# Reshaping a nanobody against a PRC-barrel protein

The target is a PRC-barrel domain-containing protein from Bacillaceae. Its site combines strands, loops and a helix, with charged and hydrophobic side chains close together.

Target sequence: MRTVQALIGLPVISNTTGHEHGRVVDALFDGKEVVGLTVKRTHLFAQHAFLPISEIAHAGQEAVMIAGEQALKPFNREQKMLHPIHTGRRRFKGKPLLSEEGETLGLVEDVYFNVELGTIIGYEVTDGWLSDIKEGRKVVKGQHLVISKERAILSL

Starting nanobody: QVQLQESGGGLVQAGGSLRLSCAASERISDLLIVGWFRQGPGKEREFAAAILIASGRTYYADSVKGRFTISRDNDKNTVYLQMNSLKPDDTAVYYCAAQYLGDIVYIGRQSDYAYWGQGTQVTVSS

Backbone model:
């Protein structure tokens, strides 16, 4: 399993040429799965690219490998409807996470997922206190979310 | 189910260093978390440090911050605790503990760790 935070800043490298094509700056999800990565291209002033999960050849500890530059897609209307995890005002990180029973689980810090399938496995959450190791910082298992502007609800 | 074995304990003078190792019987990439807990003479077991294996994010008790460093080597299935600037108060049995992803796992809560090593003694003399 991987986390979204651990992918941020990794170079995106072609396994056929060895060239770096960009760096991971975000992940996009639909409430069930990580659908793809947002890649800041190496070229100055280039728009960010979308890297679908299916186009990842291998997600290593130090790099995200792709077969070639064709794996990097332009953003379209469908990708713009996805939830960014790490960056922007609408990011999932920092959003309150609740149980179906209405209990506050905490504020989202990171997302655990299967990088080959995009399947979300769990969430690291905090209560907002940096020093509270015992009671404030935990990892919760779960897959599906109902997401609004204000909060997310973890469902079965 | 993972089995854990600590090594690297011993006797050291105050101000010295030791490195503890925790060898896992399975791939540590299958674990959510590995932590170090310690129990000093006449004291309850307390949290020292933990690492989330997938992200590499680390957490430390206030009493060890800046002196101890937890790290992992996935290829060797081993977690390390580098202990620097050791004090007599660091004298304890050090336990490696681990947990898989579960419904809720609190990082510093020893009762949430299901798998434990036998412990290794660290003695810091003045």
């Amino acid at each position: 399993m991987r986390t979204v935070q651990a992918l941020i800043g990794l170079p995106v490298i072609s396994n056929t040429t060895g060239h770096e094509h960009g760096r991971v700056v975000d992940a996009l999800f639909d409430g069930k799965e990580v659908v793809g990565l947002t890649v800041k291209r190496t070229h100055l002033f280039a728009q960010h690219a979308f890297l679908p999960i299916s186009e990842i050849a291998h997600a290593g500890q130090e790099a995200v490998m792709i077969a070639g530059e064709q794996a990097l897609k332009p953003f379209n209307r469908e990708q713009k409807m996805l939830h960014p995890i790490h960056t922007g005002r609408r990011r999932f990180k920092g959003k309150p996470l609740l149980s179906e029973e209405g209990e506050t689980l905490g504020l989202v810090e990171d997302v655990y997922f299967n990088v080959e399938l995009g399947t979300i496995i769990g969430y690291e959450v905090t209560d907002g206190w940096l020093s509270d190791i015992k009671e404030g910082r935990k990892v919760v298992k779960g897959q599906h979310l109902v997401i609004s502007k204000e909060r997310a609800i973890l469902s079965l | 189910q993972v089995q854990l074995q600590e090594s690297g304990g011993g006797l050291v003078q105050a101000g010295g260093s030791l490195r503890l190792s925790c060898a896992a019987s399975e791939r540590i990439s299958d674990l959510l978390i590995v932590g170090w807990f310690r129990q000093g003479p006449g004291k309850e077991r307390e949290f020292a440090a933990a690492i989330l294996i997938a992200s590499g994010r680390t957490y430390y008790a206030d009493s060890v911050k800046g002196r101890f460093t937890i790290s992992r080597d996935n290829d060797k299935n081993t977690v390390y605790l580098q202990m620097n600037s050791l004090k007599p108060d660091d004298t304890a049995v050090y336990y490696c503990a681990a947990q898989y992803l579960g419904d809720i796992v609190y990082i510093g809560r020893q009762s949430d760790y299901a798998y434990w090593g036998q412990g290794t003694q660290v003695t810091v003399s003045s």

All structures and binding verdicts here are predictions from modeled interfaces, not measurements. Numbering runs sequentially along each chain, not by an antibody scheme. Each mutant is built on the incumbent, the best design so far, and compared with it. Changes are always in the binder.

## S55G, R57Y, G102I and I107Y

In CDR2, S55 touches target T3, and R57 forms salt bridges with target D110 and E124. In CDR3, G102 and I107 make backbone hydrogen bonds to target K141 and R137, respectively. What's the predicted binding verdict on these four changes?

Unfavorable: far weaker binding, with no reliable pose. Tyrosine cannot replace arginine's salt bridges, a plausible cause, though any of the changes could contribute.

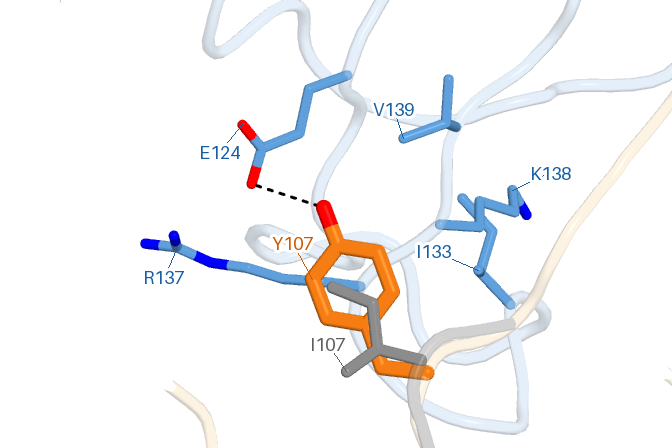
I107Y near target I133, R137 and V139, with the old side chain gray, the new one orange and target residues blue. Throughout, dashed lines are the polar contacts of just the one model drawn; a bond that most other predictions lack is treated as absent in the text.

## S55A, L101I, G102K and D103E

S55 rests on target T3, and L101 on target I121 and K141. G102 and D103 bond to that lysine's backbone. Is this set expected to harm or help the complex?

Help, and this mutant becomes the incumbent. I101 packs against target I121 and V139, E103 keeps the backbone bond, and A55 and K102 only graze the target. R57 adds packing on target E124. A snugger fit may explain the gain, but no single change can claim it.

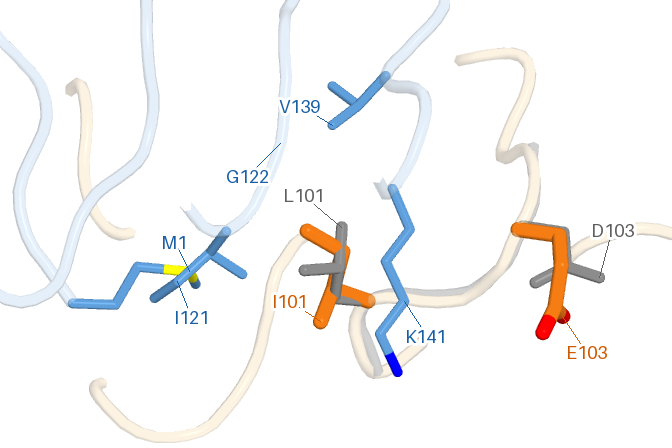
L101I and D103E beside target I121, V139 and K141.

## K102I

K102 brushes target V139 and K141. After K102I, how well is the binder predicted to bind?

Probably about as well as before, so lysine stays. Isoleucine makes the same glancing contacts, suggesting that the charge here matters little.

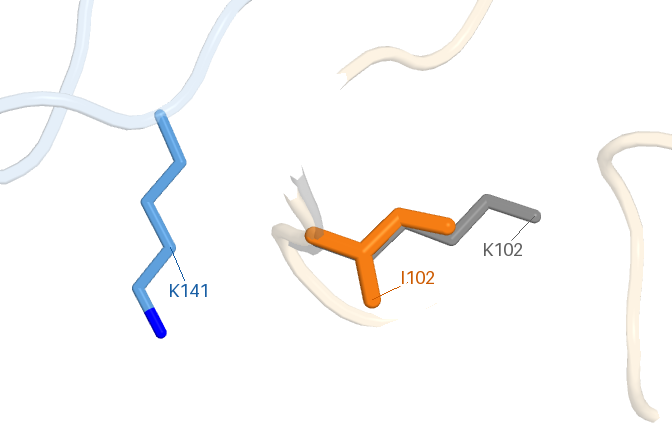
K102I beside target K141.

## L32I

L32, in CDR1, lies against target Y112 and V139. Is L32I bad news for modeled binding?

No, neither good nor bad, and leucine remains. Isoleucine keeps both contacts and reaches target M1, while binder Y106 loses a hydrogen bond to target K138. The patch seems to accept either of these equally sized hydrophobic side chains.

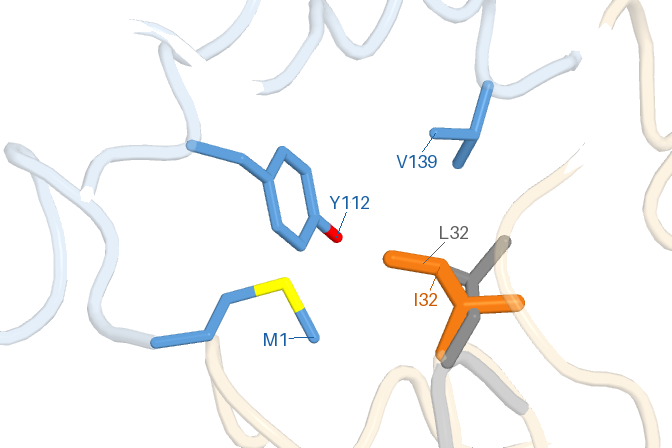
L32I among target M1, Y112 and V139.

## A55S, I101L, K102G and I104V

A55 and K102 touch the target lightly, I101 meets target I121 and V139, and I104 covers target K138 and V140. Is this mutant predicted to be affinity-enhancing, affinity-reducing or neutral?

Affinity-reducing, so the incumbent stands. L101 trades target V139 for K141, V104 misses target V140, and binder L52 comes off target E124. Three changes restore starting residues, so the mutant may simply give back the earlier gain.

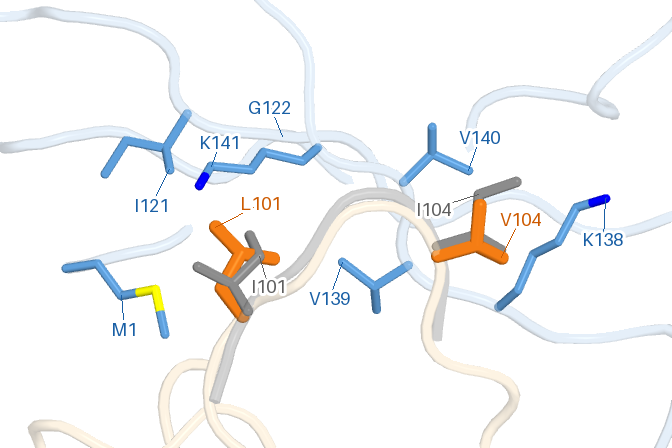
I101L and I104V near target I121 and K138 through K141.

## L52V, I104Y and Y106A

L52, in CDR2, packs against target E124 and V139. I104 contacts target K138 and V140, while Y106 lies on target E135 and K138, hydrogen bonding to the latter. Does this mutant gain or lose predicted affinity?

It loses a great deal, has no dependable pose, and is dropped. Trimming two packing side chains while enlarging a third may spoil the fit.

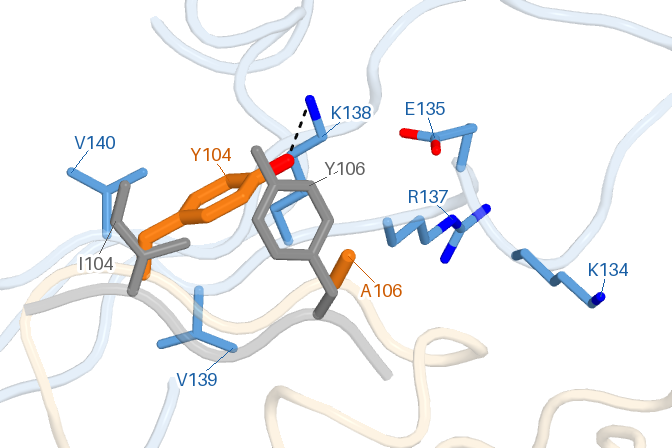
I104Y and Y106A near target E135, K138 and V140.

## Y59G, I101Y and I104V

Y59, in CDR2, hydrogen bonds to target E124 and leans on target R137. I101 sits on target I121 and V139, and I104 on target K138 and V140. What's the computed verdict here?

Unfavorable: much weaker binding, leaving the incumbent in place. G59 skims target D132 and I133, and V104 retains only target K138. Y101 spreads over target M1, Y112 and I121, while binder L32 loses its contact with Y112. The new ring may be crowding L32 out.

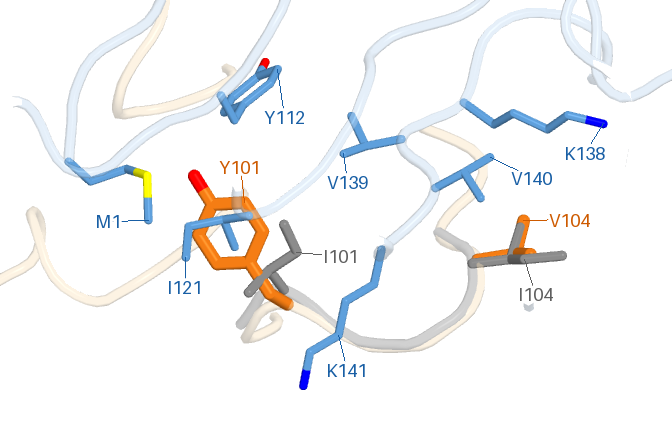
I101Y and I104V near target M1, Y112, I121 and K138.

## Y59D

Y59 still contacts target E124 and R137. Is aspartate here expected to be harmful or helpful?

Helpful, and Y59D is carried forward. D59 has no lasting target contact, and Y106 loses its hydrogen bond to target K138, but R57 now packs against target R137. Perhaps the nearby negative charge eases repulsion between those two arginines. Tyrosine's hydrogen bond appears dispensable.

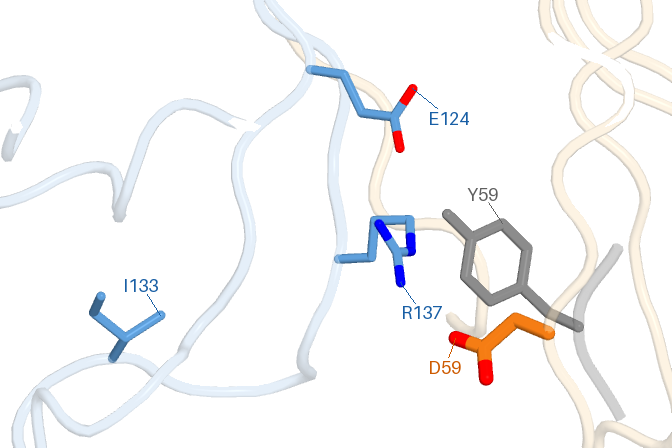
Y59D near target E124, I133 and R137.

## I104V

I104 spans target K138 and V140. After I104V alone, how well should the binder bind?

Probably about as well as before, so the incumbent is unchanged. Valine touches only target K138, to which Y106 regains its hydrogen bond. The V140 contact looks optional, which suggests that the two earlier losses involving I104V stem from its companions.

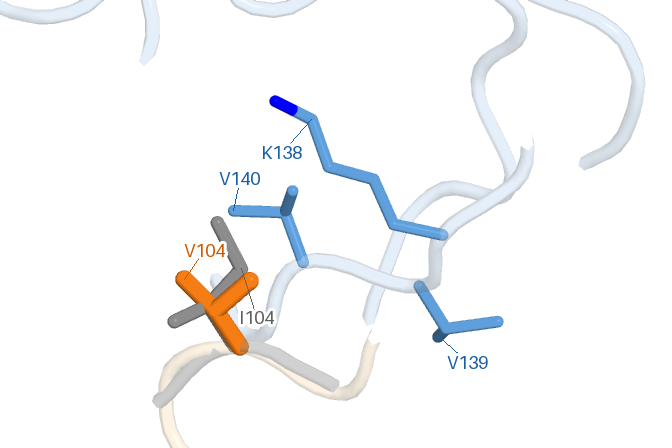
I104V beside target K138, V139 and V140.

## L32W

L32 nestles against target Y112 and V139. Is tryptophan here bad news for predicted binding?

Yes, very bad news, and leucine stays. The mutant finds no convincing pose. Since isoleucine is tolerated, the likely problem is size: the double ring needs more room than this patch offers.

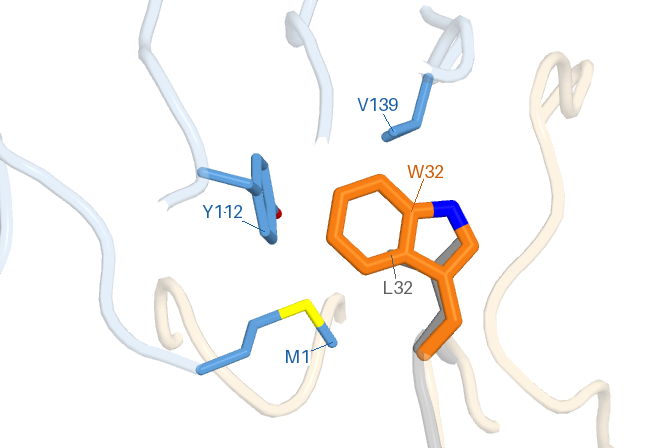
L32W, laid onto the incumbent's pose, near target M1, Y112 and V139.

## A55L, D59N and E103L

A55 sits just within reach of target T3, D110, Y112 and E124. D59 makes no steady contact, and E103 bonds to the backbone of target K141. How should this mutant's predicted affinity be classified?

Sharply affinity-reducing, so it is set aside. Its placement on the target is uncertain. Leucine may overfill the space around position 55, though the loss of two negative charges could also matter.

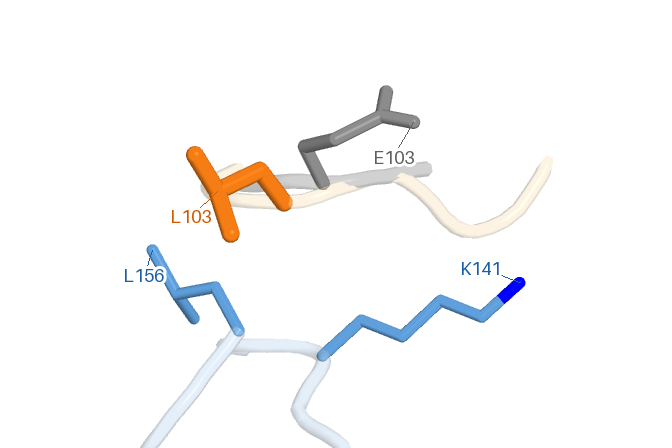
E103L near target K141 and L156.

## L31Y, R57K and E103Q

L31, in CDR1, grazes target M1. R57 forms salt bridges with target E109, D110 and E124, and E103 holds the backbone of target K141. Is affinity expected to rise or fall?

It falls steeply, and the incumbent survives. The pose shifts, with Y31 landing on target I121 and K141 and L32 leaving target Y112 and V139. Q103 keeps its backbone bond, but K57 bridges only to target D110 and E124. Lysine may cover the acidic cluster less well than arginine's broad tip, or the tyrosine may pull the binder out of position.

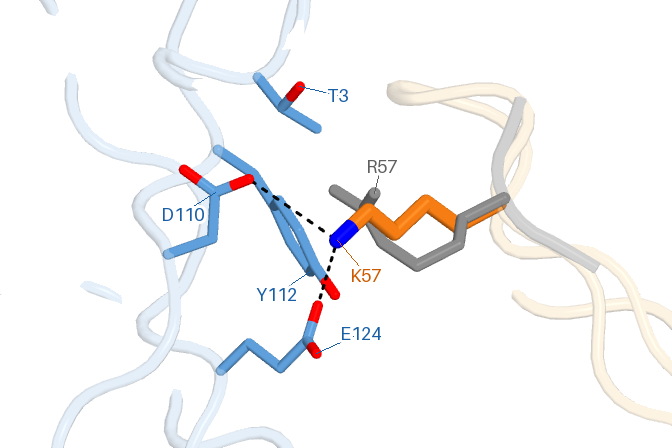
R57K near target T3, D110, Y112 and E124, with the old binder laid onto the new pose.

## L32M, I101F, V105I and R109Y

L32 contacts target Y112 and V139, and I101 contacts target I121 and V139. V105 pairs with the backbone of target V139, while binder R109 has no steady partner. What's the modeled verdict on this combination?

Unfavorable: far weaker binding and no trustworthy pose, so nothing is kept. Extra bulk around target V139 is a possible cause, echoing the mutant with tyrosine at 101.

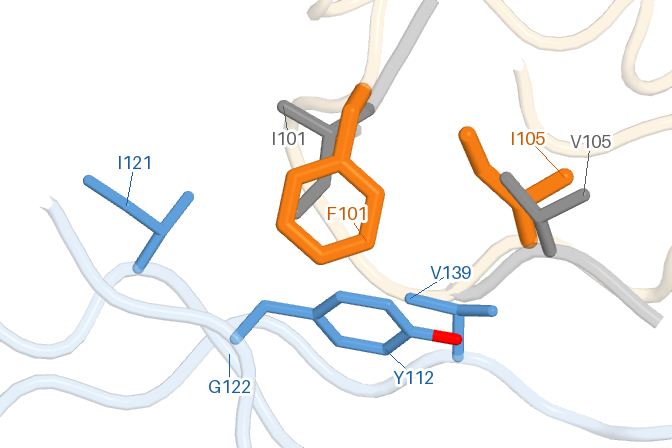
I101F and V105I near target Y112, I121 and V139.

## I33V, I104V and D112S

Binder I33, in CDR1, and binder D112, in CDR3, make no steady target contact. I104 touches target K138 and V140. Are these changes predicted to harm or help?

They help, and all three enter the incumbent. V33 and S112 still lack steady partners, and V104 keeps only target K138, so the contacts do not explain the gain. Because I104V alone is neutral, an indirect effect of the other changes on loop shape is one possibility.

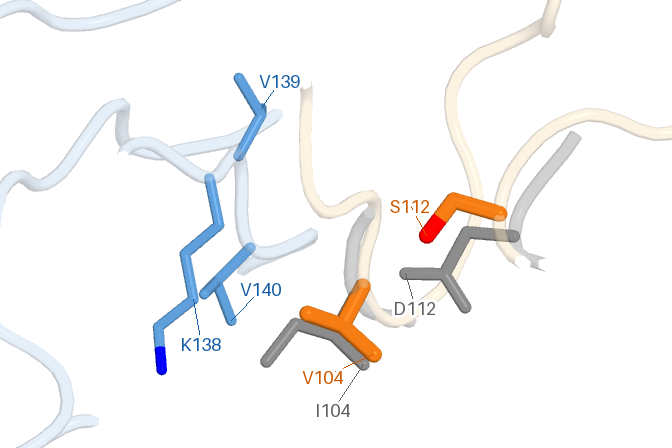
I104V and D112S, with target K138, V139 and V140.

## L32F, L52I, A55K and V105T

L32 rests on target Y112 and V139, and L52 on target E124. A55 lightly touches target T3, D110, Y112 and E124, and V105 bonds to the backbone of target V139. After these changes, how well is the binder expected to bind?

Probably far less well, so the incumbent holds. No credible pose emerges. Larger side chains at 32 and 55 may crowd the area around target Y112, though neither is isolated here.

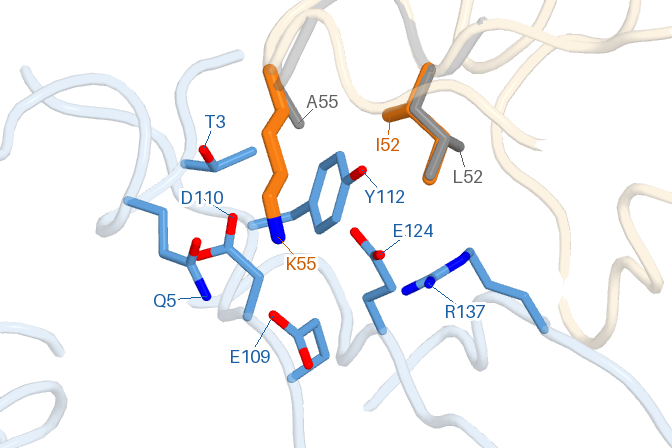
A55K and L52I, laid onto the incumbent's pose, near target T3, D110, Y112 and E124.

## What this target wants

The best design carries I33V, S55A, Y59D, L101I, G102K, D103E, I104V and D112S. It is predicted to bind far better than the start, with a confidently modeled interface.

Final sequence: QVQLQESGGGLVQAGGSLRLSCAASERISDLLVVGWFRQGPGKEREFAAAILIAAGRTDYADSVKGRFTISRDNDKNTVYLQMNSLKPDDTAVYYCAAQYIKEVVYIGRQSSYAYWGQGTQVTVSS

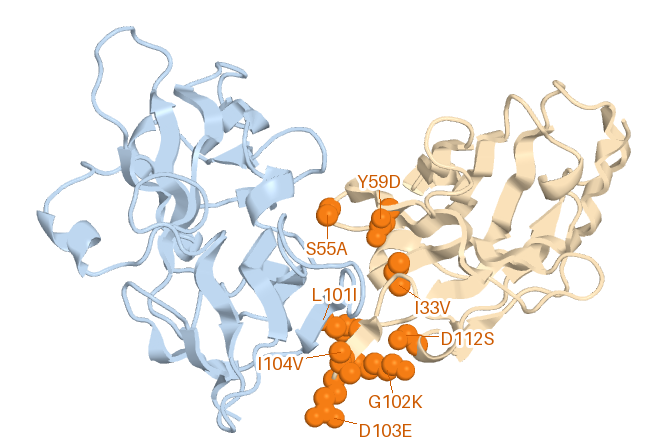
The final complex, with the target pale blue, the binder pale orange and side chains that differ from the start as orange spheres.

The predictions favor a CDR3 that runs along the target's backbone, with binder E103, V105 and I107 hydrogen bonding to target K141, V139 and R137, respectively. They also favor keeping arginine at binder 57 against target E109, D110 and E124, with aspartate rather than tyrosine at binder 59.

Aliphatic side chains of modest size supply much of the packing: leucine or isoleucine at binder 32 for target Y112 and V139, leucine at 52 for target E124, and isoleucine at 101 for target I121. Valine or isoleucine at binder 104 joins Y106 against target K138, while binder 102 accepts lysine or isoleucine.

The clearest thing to avoid is tryptophan at binder 32. Rings at 101, large side chains at 55 and replacements for R57 also accompany large predicted losses, but only alongside other changes, so those warnings are less certain.